Designing a minibinder for a DUF1499 domain protein

The surface that our binder covers on its target, a DUF1499 domain-containing protein from Hyphomonadaceae, is made largely of loops. It displays several leucines and a phenylalanine, along with positively charged side chains. All structures and binding outcomes here are computed predictions rather than measurements.

Target sequence: MADYLDFIRLERPSSPNTYLIAPDGLCQSASPDAAPPVFEKSERGLFSTLAELIAQERRWIDVQADPEQYRFKFVAKTPLLGFKDDVDIMILPANPEANDGESGTTLAIYSRSRVGHSDLGANRKRVTALLEKLTTK

Starting binder, a helical protein of 91 residues: QVRLTRERRRELEIVRRMVERLLEKTSDPELRRMLRRMYRAVQRLRRTGVYTEERARKLREMVLAVISYIYYHLPELEEELEYYMEQIFSQ

Predicted starting complex, target first:
């Protein structure tokens, strides 16, 4: 059984080596750095698009995906030095109270480094770049 | 042993340039000692064209030590450090 991140109970370290986007109200113990976009795709459609994008990244390894819970987790690794950042993604309805087709789909992403104090913006840039690719598909 | 592919050689070259630039900018004896040690490790890998996971891990640890040292002791070098680390992460 894959061990996917619990966004609701997530507690972030104080070190400046993490980046979190999440819709309002999801994270009870952490403050997101930014709000995620809302997509007009279904949860299944966004999952499929994201799966394709993740598969194209040769530096993202140990990929786990759950199409029933709309979860991904993977490791971003540099080619030689092997710096590793962990990334967790959860796809969810933008408005869980809305009827089918009345709201879009959104996501939460948490990207964080395994070691060091500062990530020098790497986790933010990874998440931002992924979102840019998603909004153009 | 693992061969240094094009992408691994590019990352190694970024590390080499970082070390040389930081050596030009600092007179701090401890940082210079750390940078010279890292430079020797870089040059060994360049010469042989292969590496082990242990040697890659040791070089990673040297980079982390330099980052930590600059962050706590020489914050005026943070911008220079960030320039090179961004290139490593963005390739």
């Amino acid at each position: 059984m894959a061990d996917y991140l619990d966004f609701i109970r997530l507690e972030r370290p104080s070190s400046p080596n993490t980046y979190l986007i999440a819709p309002d109200g999801l994270c009870q113990s952490a403050s997101p750095d930014a709000a995620p976009p809302v997509f007009e795709k279904s949860e299944r459609g966004l999952f499929s698009t994201l799966a394709e994008l993740i598969a194209q990244e040769r530096r993202w390894i140990d990929v786990q995906a759950d199409p029933e819970q709309y979860r991904f987790k993977f490791v971003a690794k540099t080619p030689l030095l092997g710096f590793k950042d962990d990334v967790d993604i959860m796809i969810l309805p933008a408005n869980p109270e809305a009827n089918d087709g009345e709201s879009g789909t959104t996501l939460a992403i948490y990207s964080r480094s395994r070691v060091g104090h500062s990530d020098l913006g790497a986790n933010r840039k990874r998440v931002t770049a992924l979102l840019e690719k998603l909004t153009t598909k | 042993q693992v061969r240094l592919t094009r992408e691994r050689r590019r990352e190694l070259e970024i590390v080499r340039r970082m070390v040389e630039r930081l050596l030009e900018k600092t007179s701090d004896p401890e940082l210079r000692r750390m940078l010279r040690r890292m430079y020797r490790a870089v040059q060994r890998l360049r010469r042989t064209g292969v590496y082990t996971e242990e040697r890659a891990r040791k070089l990673r640890e040297m980079v982390l030590a330099v980052i930590s040292y600059i962050y706590y002791h020489l914050p005026e070098l943070e911008e220079e450090l960030e320039y090179y680390m961004e290139q490593i992460f963005s390739q």

Binder helices 1 and 3 meet the target loop bearing P79, L80 and L81. Helices 3 and 4 share target F83, and helix 4 also reaches target L120, A122 and K125. Each step edits the current lead, meaning the best design so far.

Step 1 is E82Q in helix 4, and its affinity is estimated to be higher than that of the starting design. Both side chains rest against target L120, while binder Y71 gains contact with target H117. A neutral amide may suit this spot, though the contacts offer little explanation. The edit is kept.

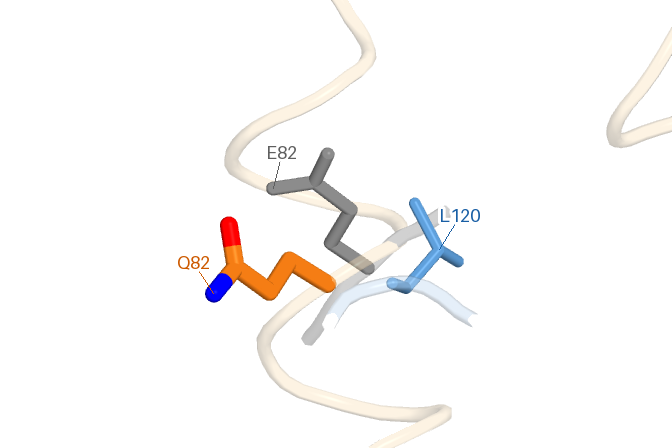
E82Q beside target L120, with the old side chain in gray, the new one in orange and the target in blue. Dashes in these pictures mark polar contacts in a single prediction; the text counts only contacts that most of the models share.

Step 2 is L59F in helix 3, for which the prediction is a steep decline in affinity from the current lead. The leucine sits against target L81, whereas the variant cannot be placed reliably on the target. The ring is probably too bulky, and leucine stays.

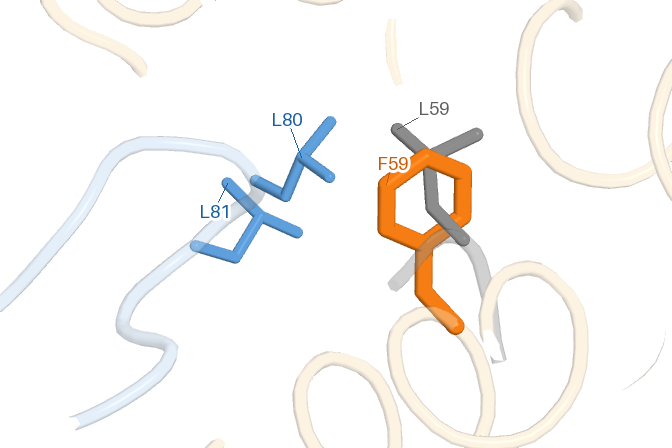
L59F with target L80 and L81.

Step 3 pairs R8Q in helix 1 with F89H in helix 4, and the mutant is expected to bind more tightly than the current lead. Binder Q8 preserves the hydrogen bond to the target P79 backbone and the packing against P79 and L80. Binder H89, like the phenylalanine, touches target T78, F83 and A122, and binder V63 now reaches target L81. Both edits are carried forward, though neither can be credited alone.

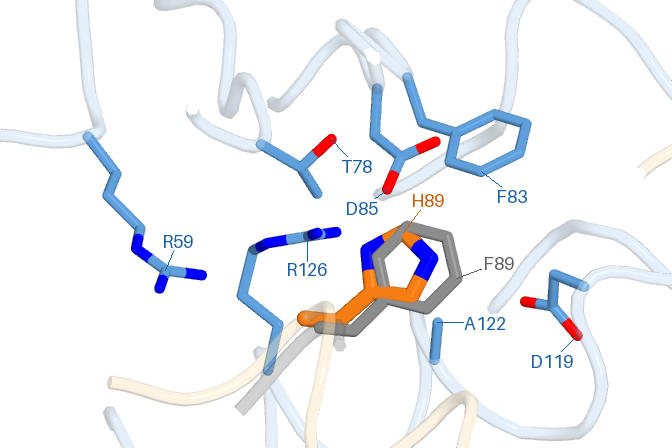
F89H among target residues including T78, F83 and A122.

Step 4, L12Y in helix 1, has a lower estimated affinity than the current lead. Leucine packs against target L80, but tyrosine only grazes it, suggesting that the smaller aliphatic side chain fits better. The edit is dropped.

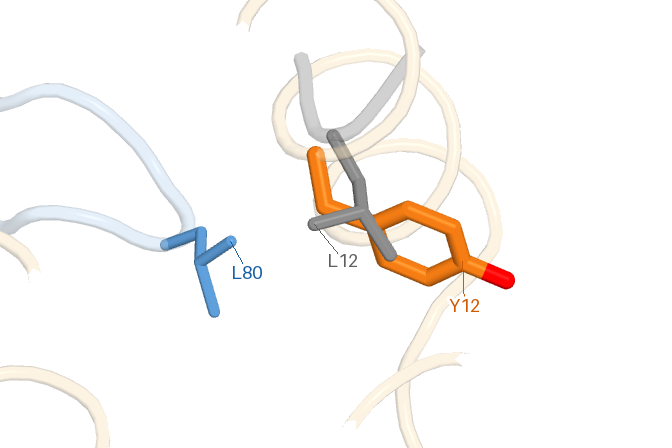
L12Y with target L80.

Step 5 is the reversal Q82E, and the affinity prediction shows no real departure from the current lead. Glutamate keeps the contact with target L120 and adds a salt bridge to target K125. Binder Y72 gains target H117, but binder E11 and H89 lose packing on target T78 and F83, respectively. These shifts may cancel, so the benefit in step 1 seems to depend on context. Glutamine stays.

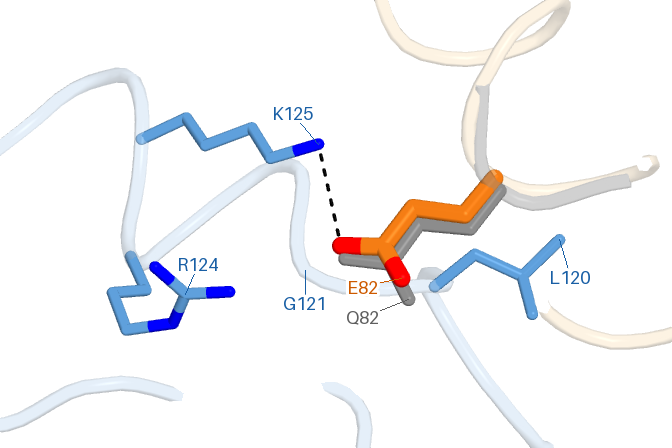
Q82E with target L120, G121, R124 and K125.

Step 6, E86L in helix 4, is expected to bind more strongly than the current lead. Glutamate forms a salt bridge with target K125; leucine gives that up and lies across target G121, A122 and K125. Binder Q82 also gains a hydrogen bond to the target L120 backbone. Nonpolar packing plausibly outweighs an ion pair that must compete with water. The edit is kept.

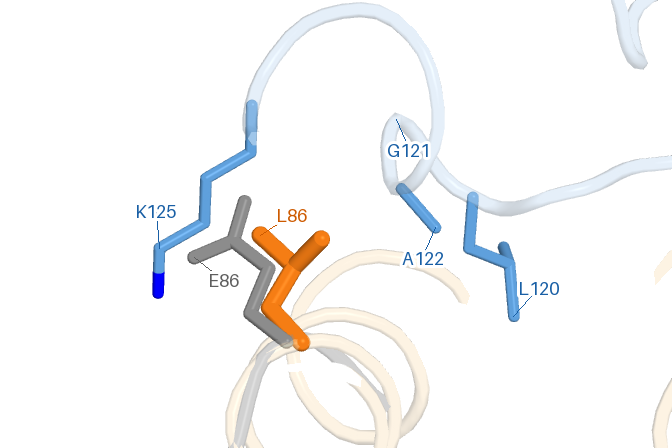
E86L with target L120, G121, A122 and K125.

Step 7 is R60H in helix 3, with an affinity estimated below that of the current lead. Histidine retains arginine's hydrogen bond to the target L81 backbone and its contact with target F83. However, both this position and binder I88 stop packing against target L81, which may explain the loss. The edit is discarded.

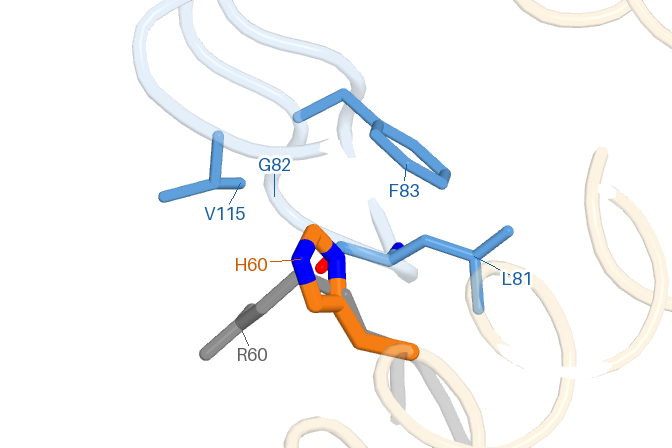
R60H with target L81, G82, F83 and V115.

Step 8 tries R60A, and predicted affinity is essentially unchanged from the current lead. Alanine loses the hydrogen bond but still touches target L81 and F83. Binder A56 and L64 pick up target L80 and V115, respectively, while binder E11 loses packing on target L81. Read alongside histidine, this suggests that packing matters more here than the hydrogen bond. The lead is unchanged.

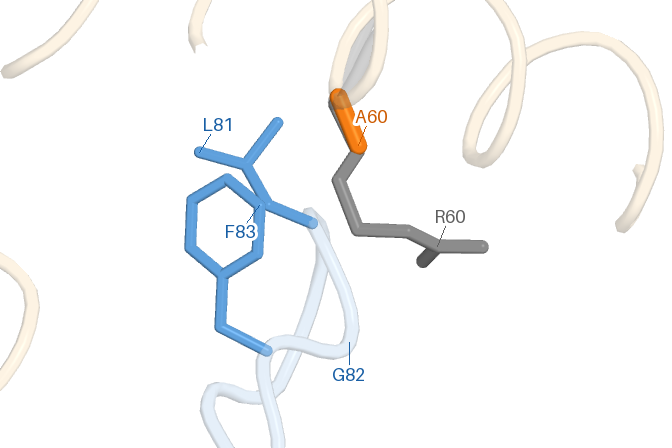
R60A with target L81, G82 and F83.

Step 9, T52D, is expected to bind much as the current lead does. Neither side chain at this binder loop position makes lasting contact with the target, which probably explains the tolerance, although binder V63 slips off target L81. The edit is not adopted.

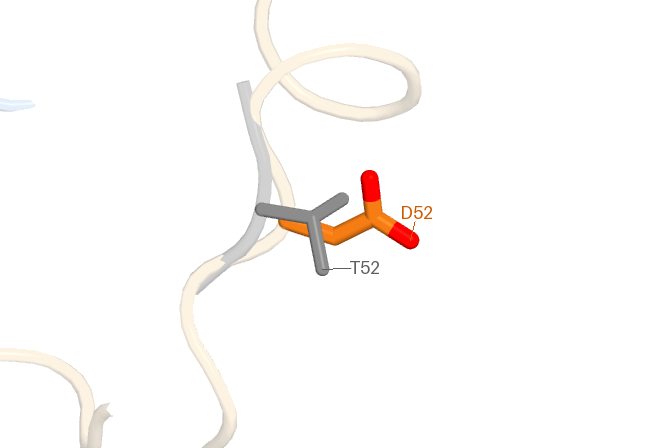
T52D, with no target residue near enough to be drawn.

Step 10 combines L12Q, L86F and I88V, and its estimated affinity is far below that of the current lead. Binder Q12 scarcely reaches target L80, which leucine packs against. In helix 4, F86 keeps target G121 and K125 but loses A122, while V88 keeps target T78 and a backbone hydrogen bond to target R59 but loses target L81. Each edit sheds a nonpolar contact, so we cannot single one out. None is kept.

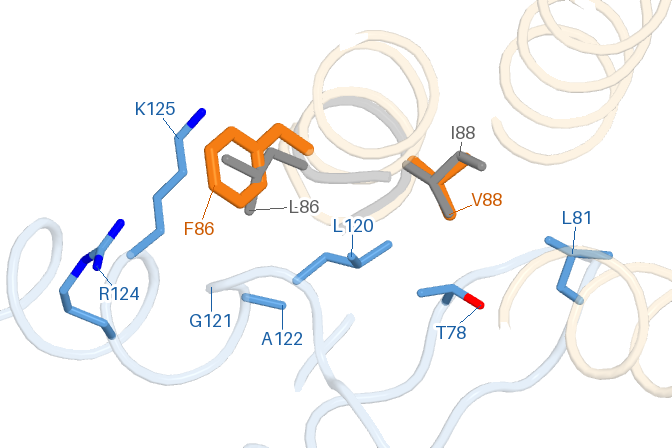
L86F and I88V with target residues including T78, L81, G121, A122 and K125.

Step 11 joins L64Y in helix 3 to E78S in helix 4, and the prediction is a decline in affinity from the current lead. Tyrosine extends leucine's contact with target F83 to V115 and G116, while serine loses glutamate's faint touch on target L120. Binder Q91 gains target R59, but binder V63 and I88 both lose target L81. The new contacts may not repay those losses, and both edits are dropped.

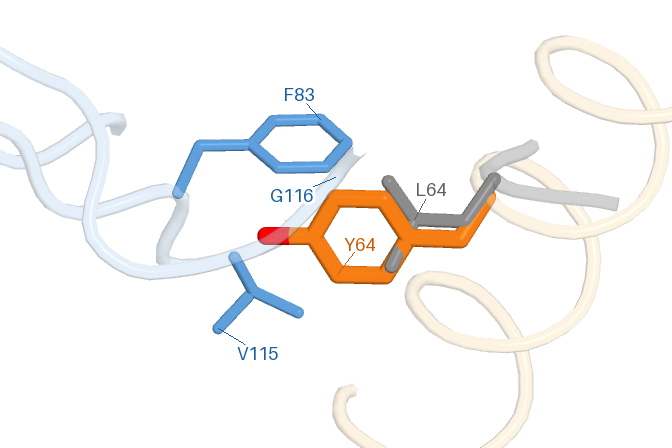
L64Y with target F83, V115 and G116.

Step 12 makes R60A, S68D and Y71V in helix 3, and this mutant is expected to bind more tightly than the current lead. Alanine reproduces the contact changes of step 8. Binder D68 brushes target H117, where serine has no stable contact, and V71 trades tyrosine's packing on H117 for a light touch on target S118. Since R60A alone is neutral, the gain presumably involves the other edits or the combination, but these faint contacts do not explain it. All three are carried forward.

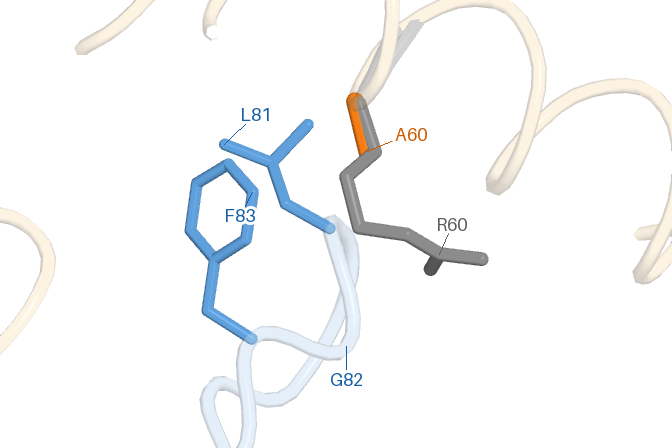
R60A beside target L81, G82 and F83.

Step 13 brings binder L81Y and Q82N in helix 4 together with Q91Y at the chain's end, and estimated affinity is far lower than that of the current lead. The first two positions still touch target L120, and the third still touches target R59. But the shorter N82 loses the hydrogen bond to the L120 backbone, binder I67 loses L120, and binder V63 and I88 lose target L81. These losses apparently outweigh binder E11's new hydrogen bond to target T78 and packing on target L81. The edits' effects cannot be separated, and none is kept.

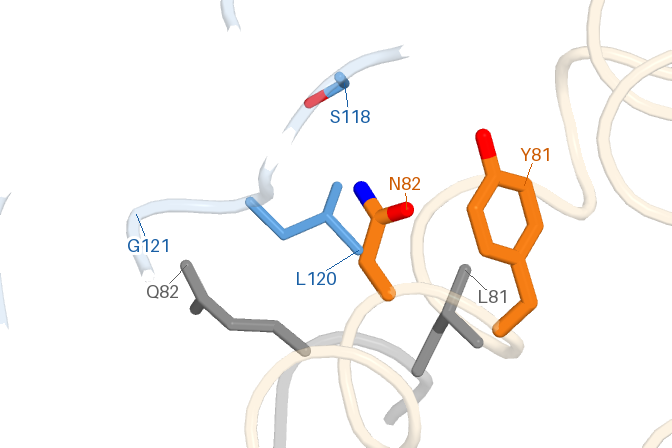
Binder Q82N and L81Y with target S118, L120 and G121.

Step 14 is E11F in helix 1, for which the prediction is a large fall in affinity from the current lead. Glutamate packs against target T78 and L80 and hydrogen bonds to the backbone of target L80 and L81. A phenylalanine side chain cannot make those bonds, which may be why the variant has no dependable modelled position on the target. Glutamate stays.

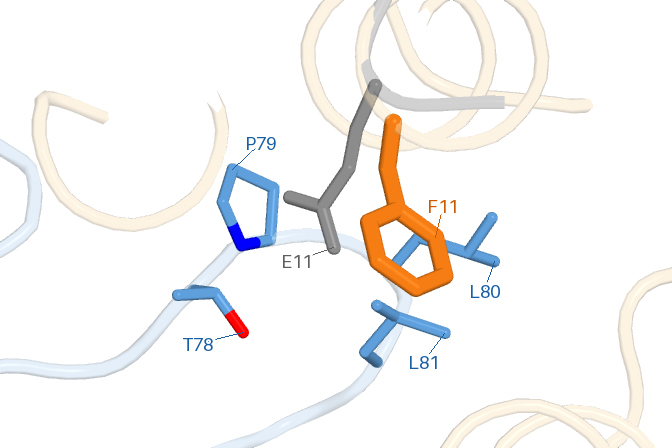
E11F laid onto the earlier design's pose, with target T78, P79, L80 and L81.

Step 15 combines E11D with A56V and L64A in helix 3, and the mutant is expected to bind more weakly than the current lead. Binder D11 touches target P79 and L80 but lacks glutamate's backbone hydrogen bonds, presumably because it is shorter. Binder V56 stays on target L80, while A64 gives up target F83 and V115. Binder Y51 and I88 also lose target L80 and L81, respectively. Any of the edits could contribute, and all are dropped.

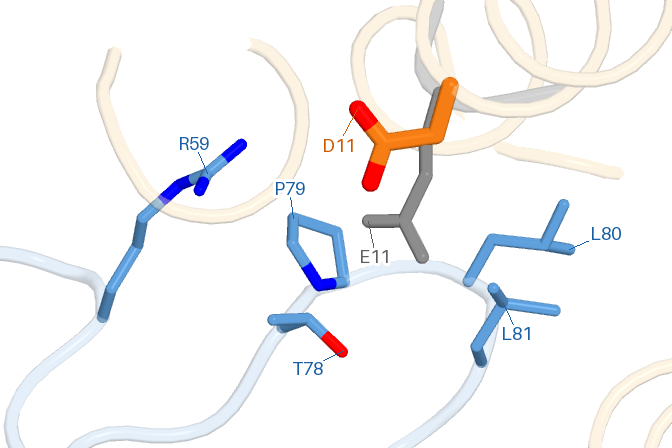
E11D with target R59, T78, P79, L80 and L81.

Step 16, E7D in helix 1, has an estimated affinity close to that of the current lead. Both acids form a salt bridge with target R58 and rest on target P79, so either length seems adequate. The edit is not adopted.

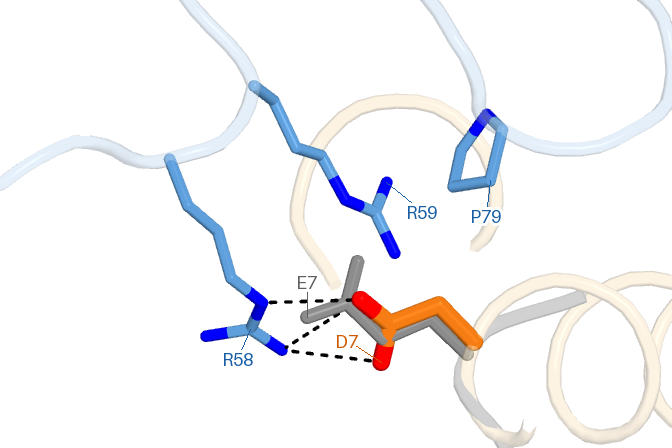
E7D with target R58, R59 and P79.

The best design overall comes from step 12. It carries R8Q, R60A, S68D, Y71V, E82Q, E86L and F89H, has a confidently modelled interface, and is predicted to bind far better than the starting design.

Final sequence: QVRLTREQRRELEIVRRMVERLLEKTSDPELRRMLRRMYRAVQRLRRTGVYTEERARKLAEMVLAVIDYIVYHLPELEEELQYYMLQIHSQ

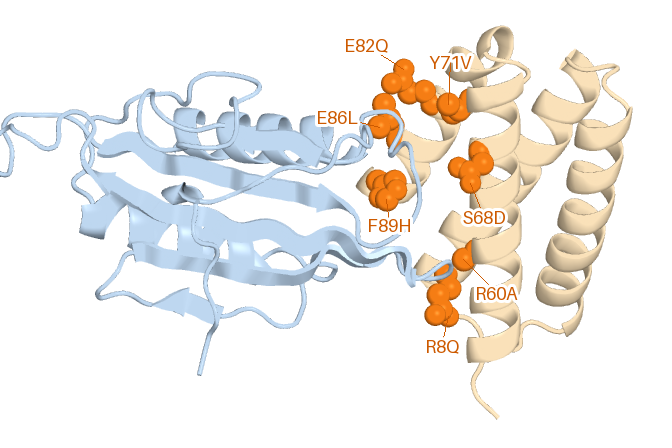
The final complex, with the target in pale blue, the binder in pale orange and side chains that differ from the start as orange spheres.

The predictions favor a binder that surrounds target L80, L81 and F83 with modestly sized nonpolar side chains, here binder L12, L59, V63, L64 and I88. Binder position 60 accepts alanine or arginine, both of which pack on target L81. Glutamate is favored at binder position 11, where it reaches the target loop's backbone, while either acid serves at position 7 opposite target R58.

Along binder helix 4, the predictions favor leucine at 86 over target G121 and A122, and they accommodate glutamine at 82, bonded to the target L120 backbone, and histidine at 89. They argue against aromatic replacements at binder positions 11, 12 and 59, histidine at 60, and combinations that strip several contacts from target L81 and L120, even when new contacts appear elsewhere.